The starting design was a 69-residue minibinder, made of one long strand and two helices, modelled against a pentapeptide repeat-containing protein from Moorena.

Target sequence: MIINNLNFFREYAQESWIIGGGIAQANTRTLARADVALADANAFADGDQTSAVTDADSRVINSRFSKKSIAKASADAESRTRKGLFRAQSDSLSLFFGRYR

Starting binder sequence: DTEMNFNIDIAVLAAEEGADDIEELQKEVSKTLSSIKEKFVGADEDGDIEEIGKEMMKAGKAVKKKKKN

The binder's strand ran antiparallel to the target strand spanning Arg87 to Arg99, with further backbone hydrogen bonds to target Phe8 and Arg10. The helices covered target Leu93, Leu95 and Phe97 with hydrophobic side chains, while binder Lys37 and Asp46 formed salt bridges to target Asp57 and Arg99, respectively. All structures, and all gains, losses and neutral effects described here, are computed estimates rather than measurements. Each round's edits were made in, and compared with, the best design so far.

In round 1, Phe6→Leu + Lys67→Leu was predicted to be severely damaging. Binder Leu6 kept its backbone pairing and side-chain contact with target Leu95, and Leu67 touched target Arg10 through a backbone hydrogen bond in place of the lysine's packing. Binder Ile8 lost its packing against target Leu93. A smaller side chain at position 6 may have loosened this hydrophobic patch, though either edit could be responsible.

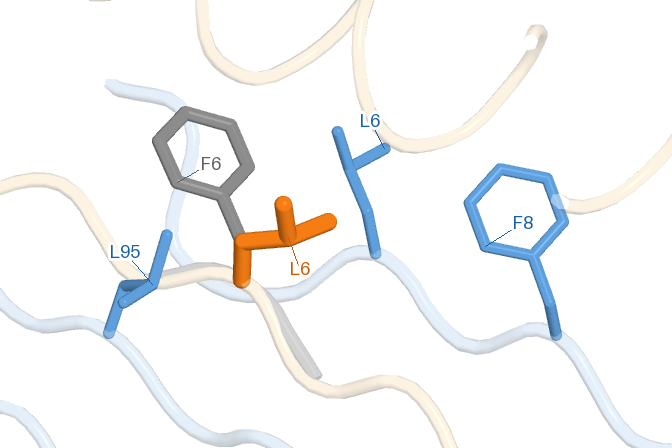
Phe6→Leu near target Leu6, Phe8 and Leu95, with the old side chain in gray, the new one in orange and target residues in blue. These views use one predicted model apiece and draw its polar contacts as dashes; only those that persist from model to model count as bonds in the text.

Round 2 tested Leu33→Asn + Lys67→Ile, which was predicted to be harmful. Binder position 33 moved from target Asp91 to Leu93, setting a polar amide against a hydrocarbon side chain, probably a poor match. Ile67 had no lasting contact to replace the lysine's with target Arg10.

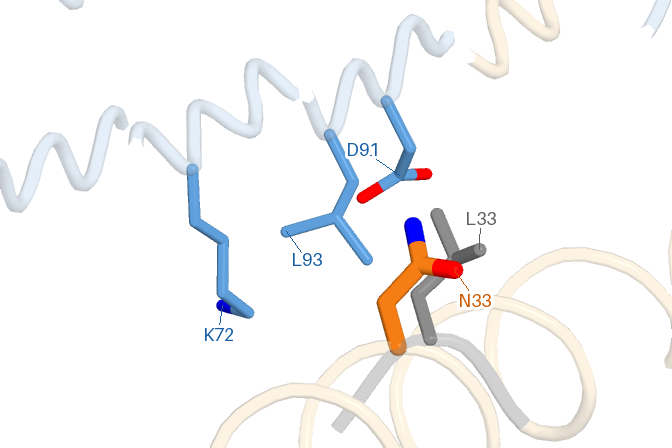
Leu33→Asn near target Lys72, Asp91 and Leu93.

Leu13→Pro + Ala14→Met, in round 3, was predicted to be tolerated but was not kept. Proline, which has no backbone NH, gave up the leucine's hydrogen bonding with target Arg10 and its packing against target Phe9 and Ala88. Binder Met14 reached target Ile23, Ala24 and Phe86, and binder Ala15 took over the pairing with target Arg87, which may have compensated.

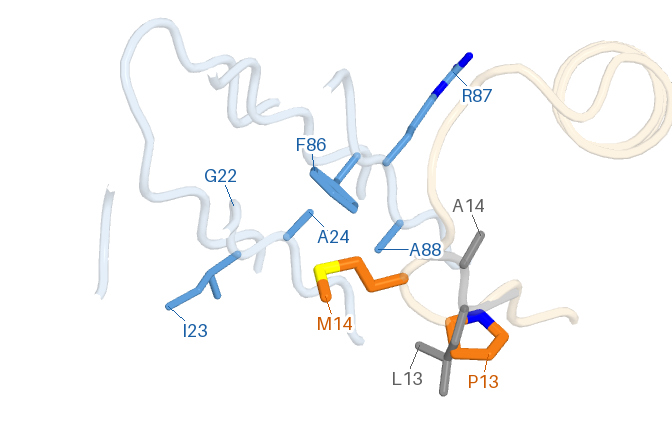
Leu13→Pro + Ala14→Met near target Ile23, Ala24, Phe86, Arg87 and Ala88, with the old binder laid onto the new pose.

In round 4, Leu13→Met + Ala43→Glu was predicted to be harmless, with no gain. Binder Met13 stayed against target Ala88 and exchanged target Phe9 and Arg10 for Trp17. Glu43 kept the hydrogen bond to target Lys68, a backbone interaction that needs no particular side chain.

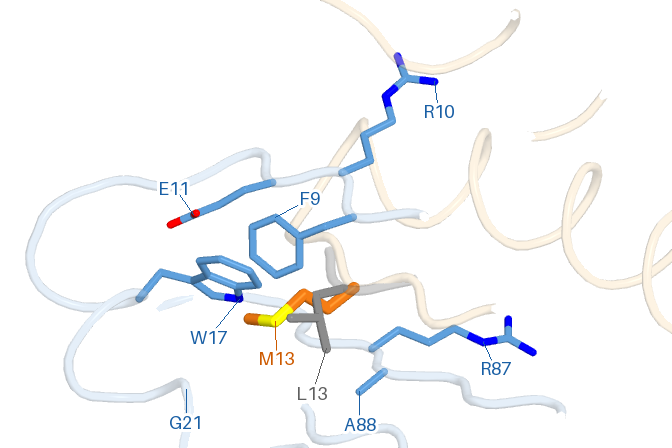
Leu13→Met near target Phe9, Arg10, Trp17 and Ala88.

The prediction for round 5, Met4→Gln + Gly60→Leu, was harmful. Binder Gln4 remained paired with the backbone of target Phe97, but its side chain lay against target Leu6 instead of that ring. Leu60 reached target Phe9 and Glu11, while binder Met57 lost target Leu6. Added polarity at position 4 or added bulk at 60 could account for the decline.

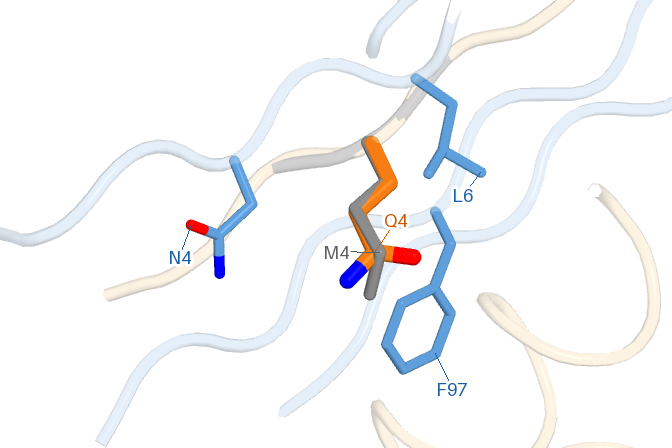
Met4→Gln near target Asn4, Leu6 and Phe97.

Round 6 introduced Asn7→Ser + Asp9→Glu and was predicted to be neutral. Binder Ser7 preserved the hydrogen bond to target Ser94. The longer Glu9 formed a salt bridge with target Arg10 but gave up the aspartate's bonds to target Phe8 and Ser92, apparently an even trade.

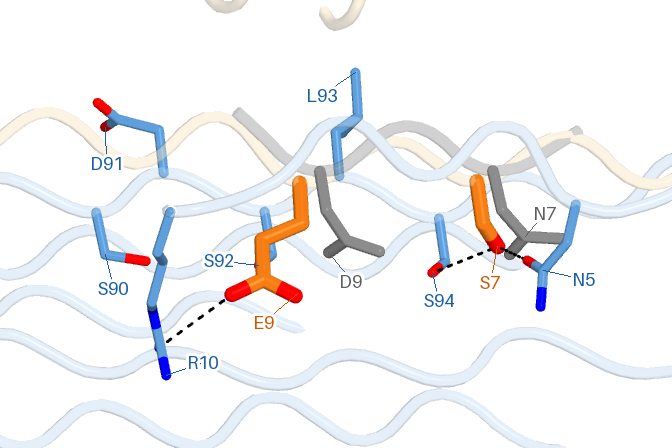
Asn7→Ser + Asp9→Glu near target Arg10, Ser92 and Ser94.

Ala19→Phe + Phe40→Tyr, in round 7, was predicted to be highly damaging. The complex could not be modelled reliably, so the new contacts are unknown. Binder Ala19 had rested against target Leu85, and Phe40 among target Lys68, Ile70, Leu95 and Phe97. The first site may lack room for a ring, or the second a partner for a hydroxyl.

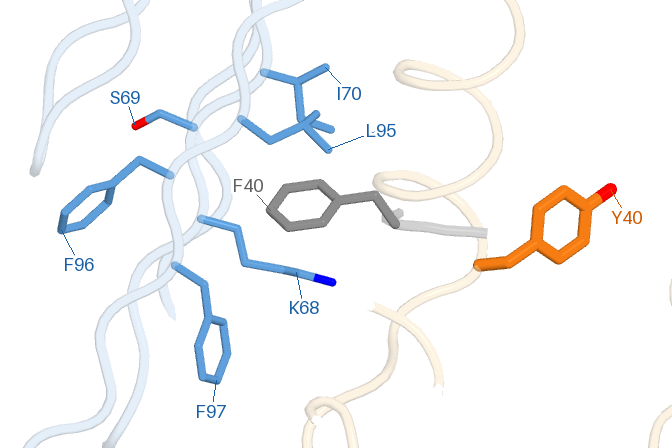
Phe40→Tyr near target Lys68, Ile70, Leu95 and Phe97, with the variant laid onto the earlier design's pose.

In round 8, Asp9→Tyr + Lys67→Arg was predicted to be tolerated, without improvement. Binder Tyr9 only grazed the target, losing the aspartate's hydrogen bonds, and Arg67 lay against target Phe9 instead of Arg10. A new salt bridge from binder Glu23 to target Arg87 may have offset the losses.

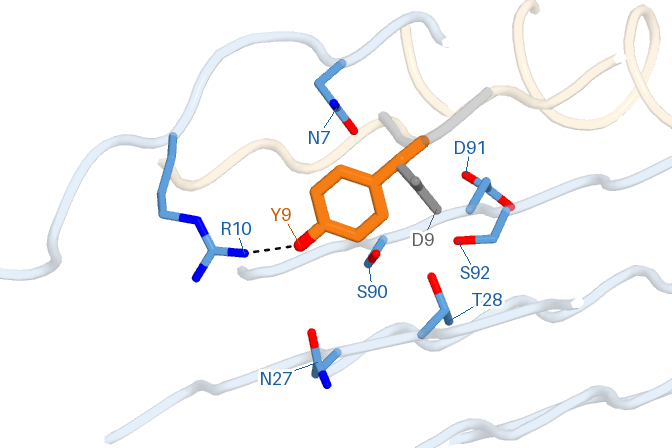
Asp9→Tyr near target Arg10, Thr28, Ser90 and Ser92.

Round 9 combined Asp9→Asn + Gln26→Met, which was predicted to be advantageous and became the best design so far. Binder Asn9 retained the bonds to target Phe8 and Ser92 and added one to target Asn7; an amide can donate hydrogen bonds as well as accept them. Met26 gave up the glutamine's bonds to target Asp76 and Arg87 and lay along target Gln89 and Asp91. Removing a charge from the sheet and covering its face with a nonpolar side chain could both have contributed.

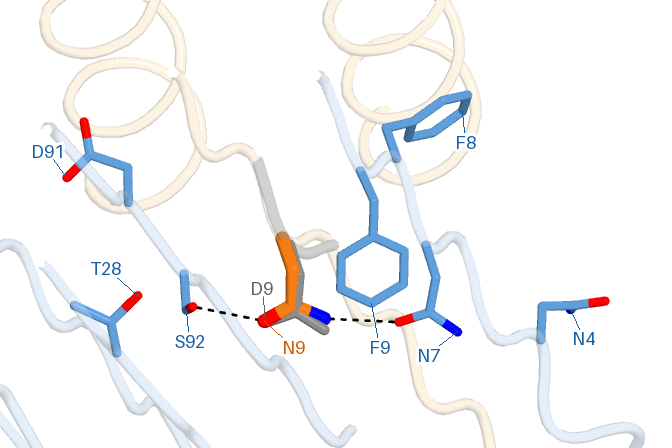
Asp9→Asn near target Asn7, Phe8 and Ser92.

In round 10, Asn5→Asp + Leu33→Ala was predicted to be very harmful. Binder Asp5 gained a salt bridge to target Arg33 but lost hydrogen bonds to the backbone of target Asn4, Ala32 and Leu95. Unlike an amide, a carboxylate cannot donate to backbone carbonyls. Ala33 was too short to maintain the leucine's packing against target Asp91 and Leu93, a second plausible cost.

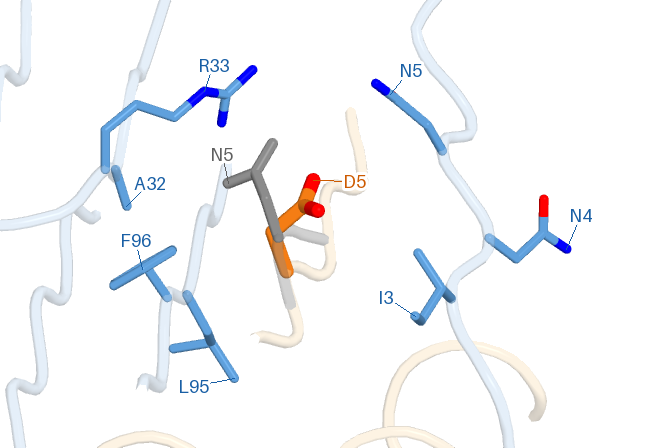
Asn5→Asp near target Asn4, Ala32, Arg33 and Leu95.

Met4→Phe + Glu17→Asp, in round 11, was predicted to be harmless and was not carried forward. Binder Phe4 reproduced the methionine's backbone and side-chain contacts with target Phe97. Glu17 had only brushed target Gln14 and Trp17, so shortening it removed little.

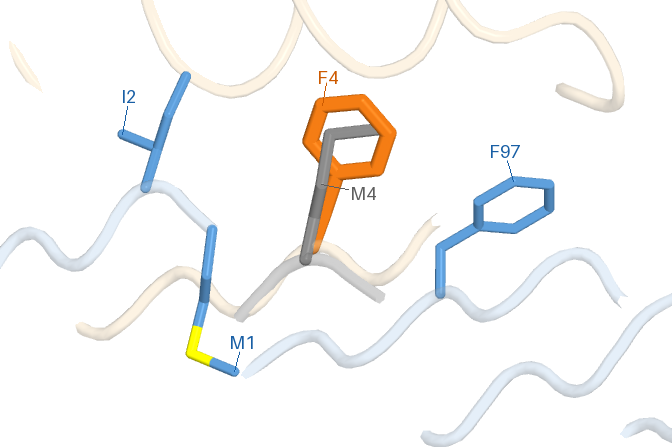
Met4→Phe near target Met1, Ile2 and Phe97.

Round 12, Thr2→His + Ile8→Leu, was predicted to have a neutral effect. Both binder positions kept their backbone pairing, with target Arg99 and Leu93 respectively. The side chain at position 8 switched from target Leu93 to Phe8, one hydrophobic partner for another.

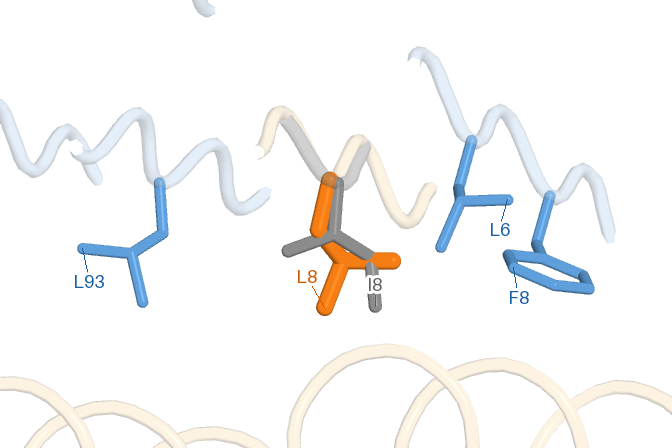
Ile8→Leu near target Leu6, Phe8 and Leu93.

In round 13, Leu25→Asp + Phe40→Met was predicted to be damaging. Binder Met40 touched the same target residues as the phenylalanine, and position 25 lost only a faint contact with target Tyr12, so the contacts explain little. A flexible chain may fill the site less well than a ring, or aspartate may weaken the binder's helix.

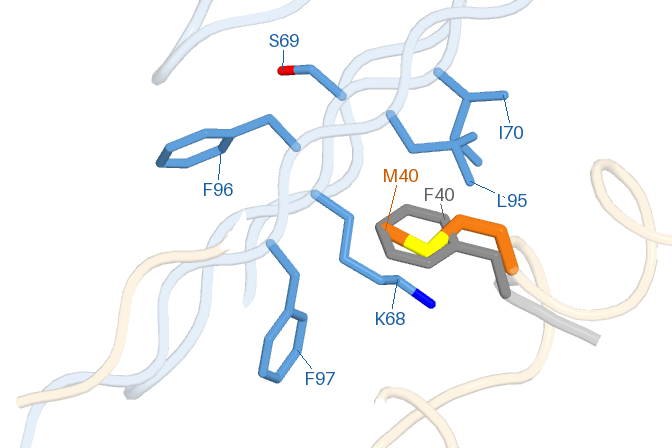
Phe40→Met near target Lys68, Ile70, Leu95 and Phe97.

Asp21→Met + Gly53→Asn, in round 14, was predicted to be harmful. Binder Met21 found no persistent partner. Where Gly53 had just skimmed target Leu6, Asn53 pressed against target Phe8, and the binder's strand lost backbone bonds to target Asn4 and Leu6. The new side chain may have crowded the neighbouring strands.

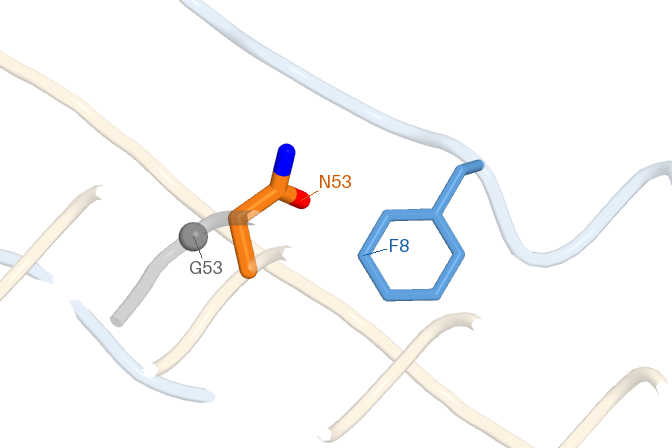
Gly53→Asn near target Phe8.

For round 15, Asp46→Arg + Ile49→Trp, the predicted effect was severely damaging. Reversing the charge at binder position 46 removed the salt bridge to target Arg99, and binder Asp44 lost its backbone bond to the same residue. Trp49 reached target Leu95 as well as Phe97, but binder Met56 lost Leu95, suggesting that the large ring displaced existing packing.

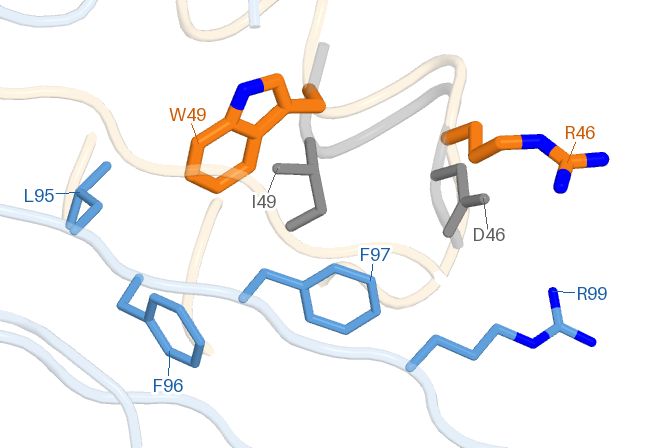
Asp46→Arg + Ile49→Trp near target Leu95, Phe97 and Arg99.

In round 16, Glu17→Ala + Lys66→Arg was predicted to be tolerated but offered no advantage. Binder position 17 again lost only marginal contacts. Arg66 made glancing contact with target Arg10 and Tyr12, whereas the lysine had held Tyr12 through packing and a backbone bond. These peripheral interactions seemed dispensable.

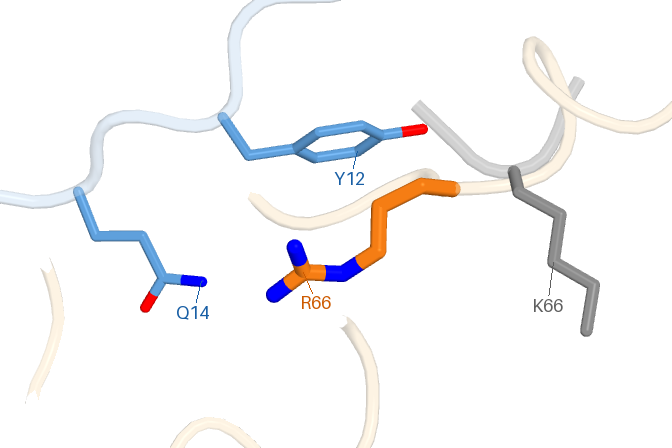
Lys66→Arg near target Tyr12 and Gln14.

Round 17 tested Ile8→Val + Leu33→Phe, which was predicted to be helpful and became the best design so far. Binder Val8 kept its backbone pairing with target Leu93 but lost the side-chain contact, while Phe33 spanned target Asp91, Ser92 and Leu93. Binder Val12, Met26 and Val29 gained packing against target Gln89, Ser90 and Asp91, respectively, although binder Met4 lost its packing against target Phe97. The smaller valine may have made room for the ring, but neither edit was tested alone.

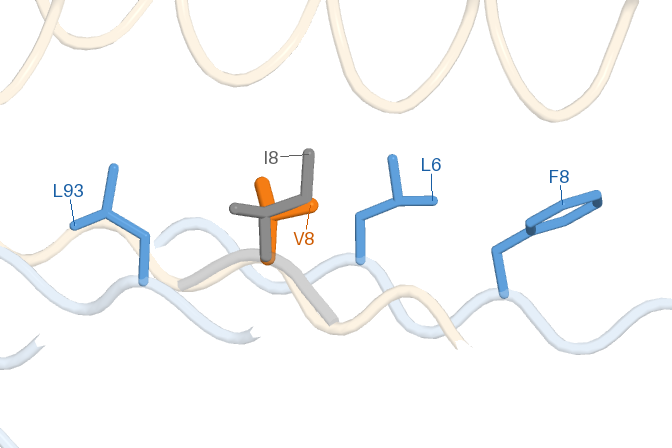
Ile8→Val near target Leu6, Phe8 and Leu93.

Glu3→His + Met4→Tyr, in round 18, was predicted to be strongly harmful. Binder His3 kept target Phe96 but lost the glutamate's contacts with target Met1, Ile2 and Tyr100. Tyr4 lay against target Met1 and Ile2 and no longer paired with target Phe97, and binder Asp1 released target Tyr100 and Arg101. The start of the strand appeared to have come unfastened.

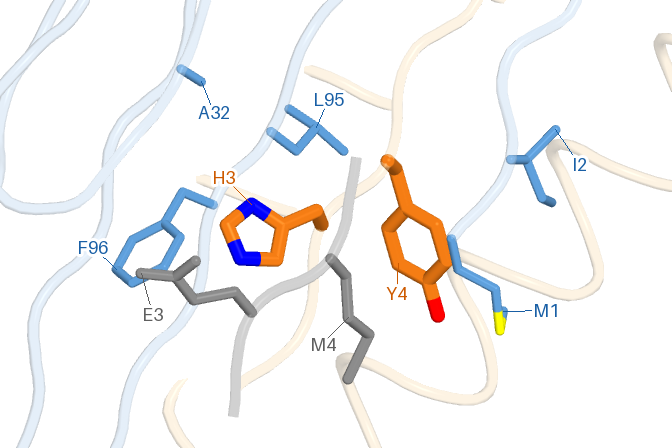
Glu3→His + Met4→Tyr near target Met1, Ile2 and Phe96, with the old binder laid onto the new pose.

In round 19, Val12→Ala + Asp46→Glu was predicted to be highly damaging. The strand slipped by two residues: binder Ala12 paired with target Arg87 instead of Gln89, and binder Thr2 with target Phe97 instead of Arg99. Glu46 lay against target Phe97 and lacked the salt bridge to Arg99. Either the strand-favouring valine or the aspartate's salt bridge may have helped fix the register.

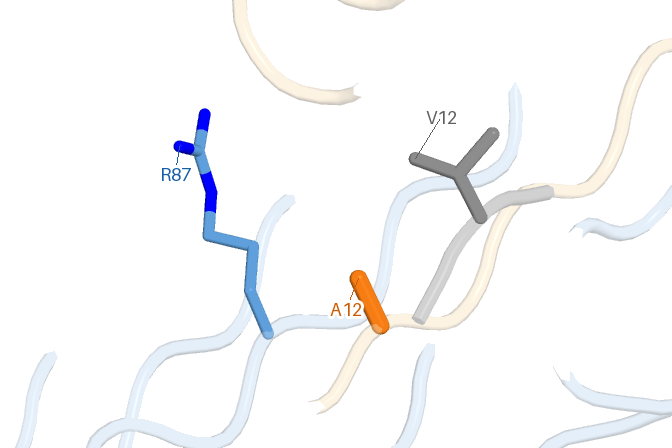
Val12→Ala near target Arg87, with the old binder laid onto the new pose.

The best design overall came from round 17 and carried Ile8→Val + Asp9→Asn + Gln26→Met + Leu33→Phe. It was predicted to improve on the start, and its interface was modelled with confidence.

Final binder sequence: DTEMNFNVNIAVLAAEEGADDIEELMKEVSKTFSSIKEKFVGADEDGDIEEIGKEMMKAGKAVKKKKKN

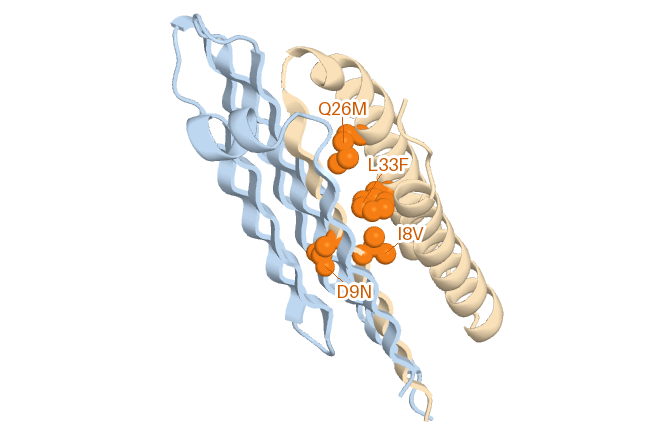
The final complex, with the target in pale blue, the binder in pale orange and the side chains that differ from the start as orange spheres.

For this target, the predictions favour a binder strand held in register between target residues 87–99 and 2–12. Along that strand they favour Glu3 beside target Tyr100, amides at binder positions 5 and 9 for hydrogen bonding, and nonpolar residues at 4, 6, 8 and 12, particularly Phe6 and Val12. In the helices, they favour Met26 and Phe33, together with Val8 on the strand, over target Gln89 to Leu93. They also favour Phe40 beside target Ile70, Leu95 and Phe97, and Asp46 facing target Arg99. Binder positions 2, 7, 13, 14, 17, 43 and 66 appeared permissive.

The changes to avoid are small or polar residues at binder position 33, replacement of Phe40 or Asp46, acid at 5, aliphatic residues at 67, and added bulk at 19, 49, 53 or 60. Because every edit was tested in a pair, these preferences for individual positions remain inferences.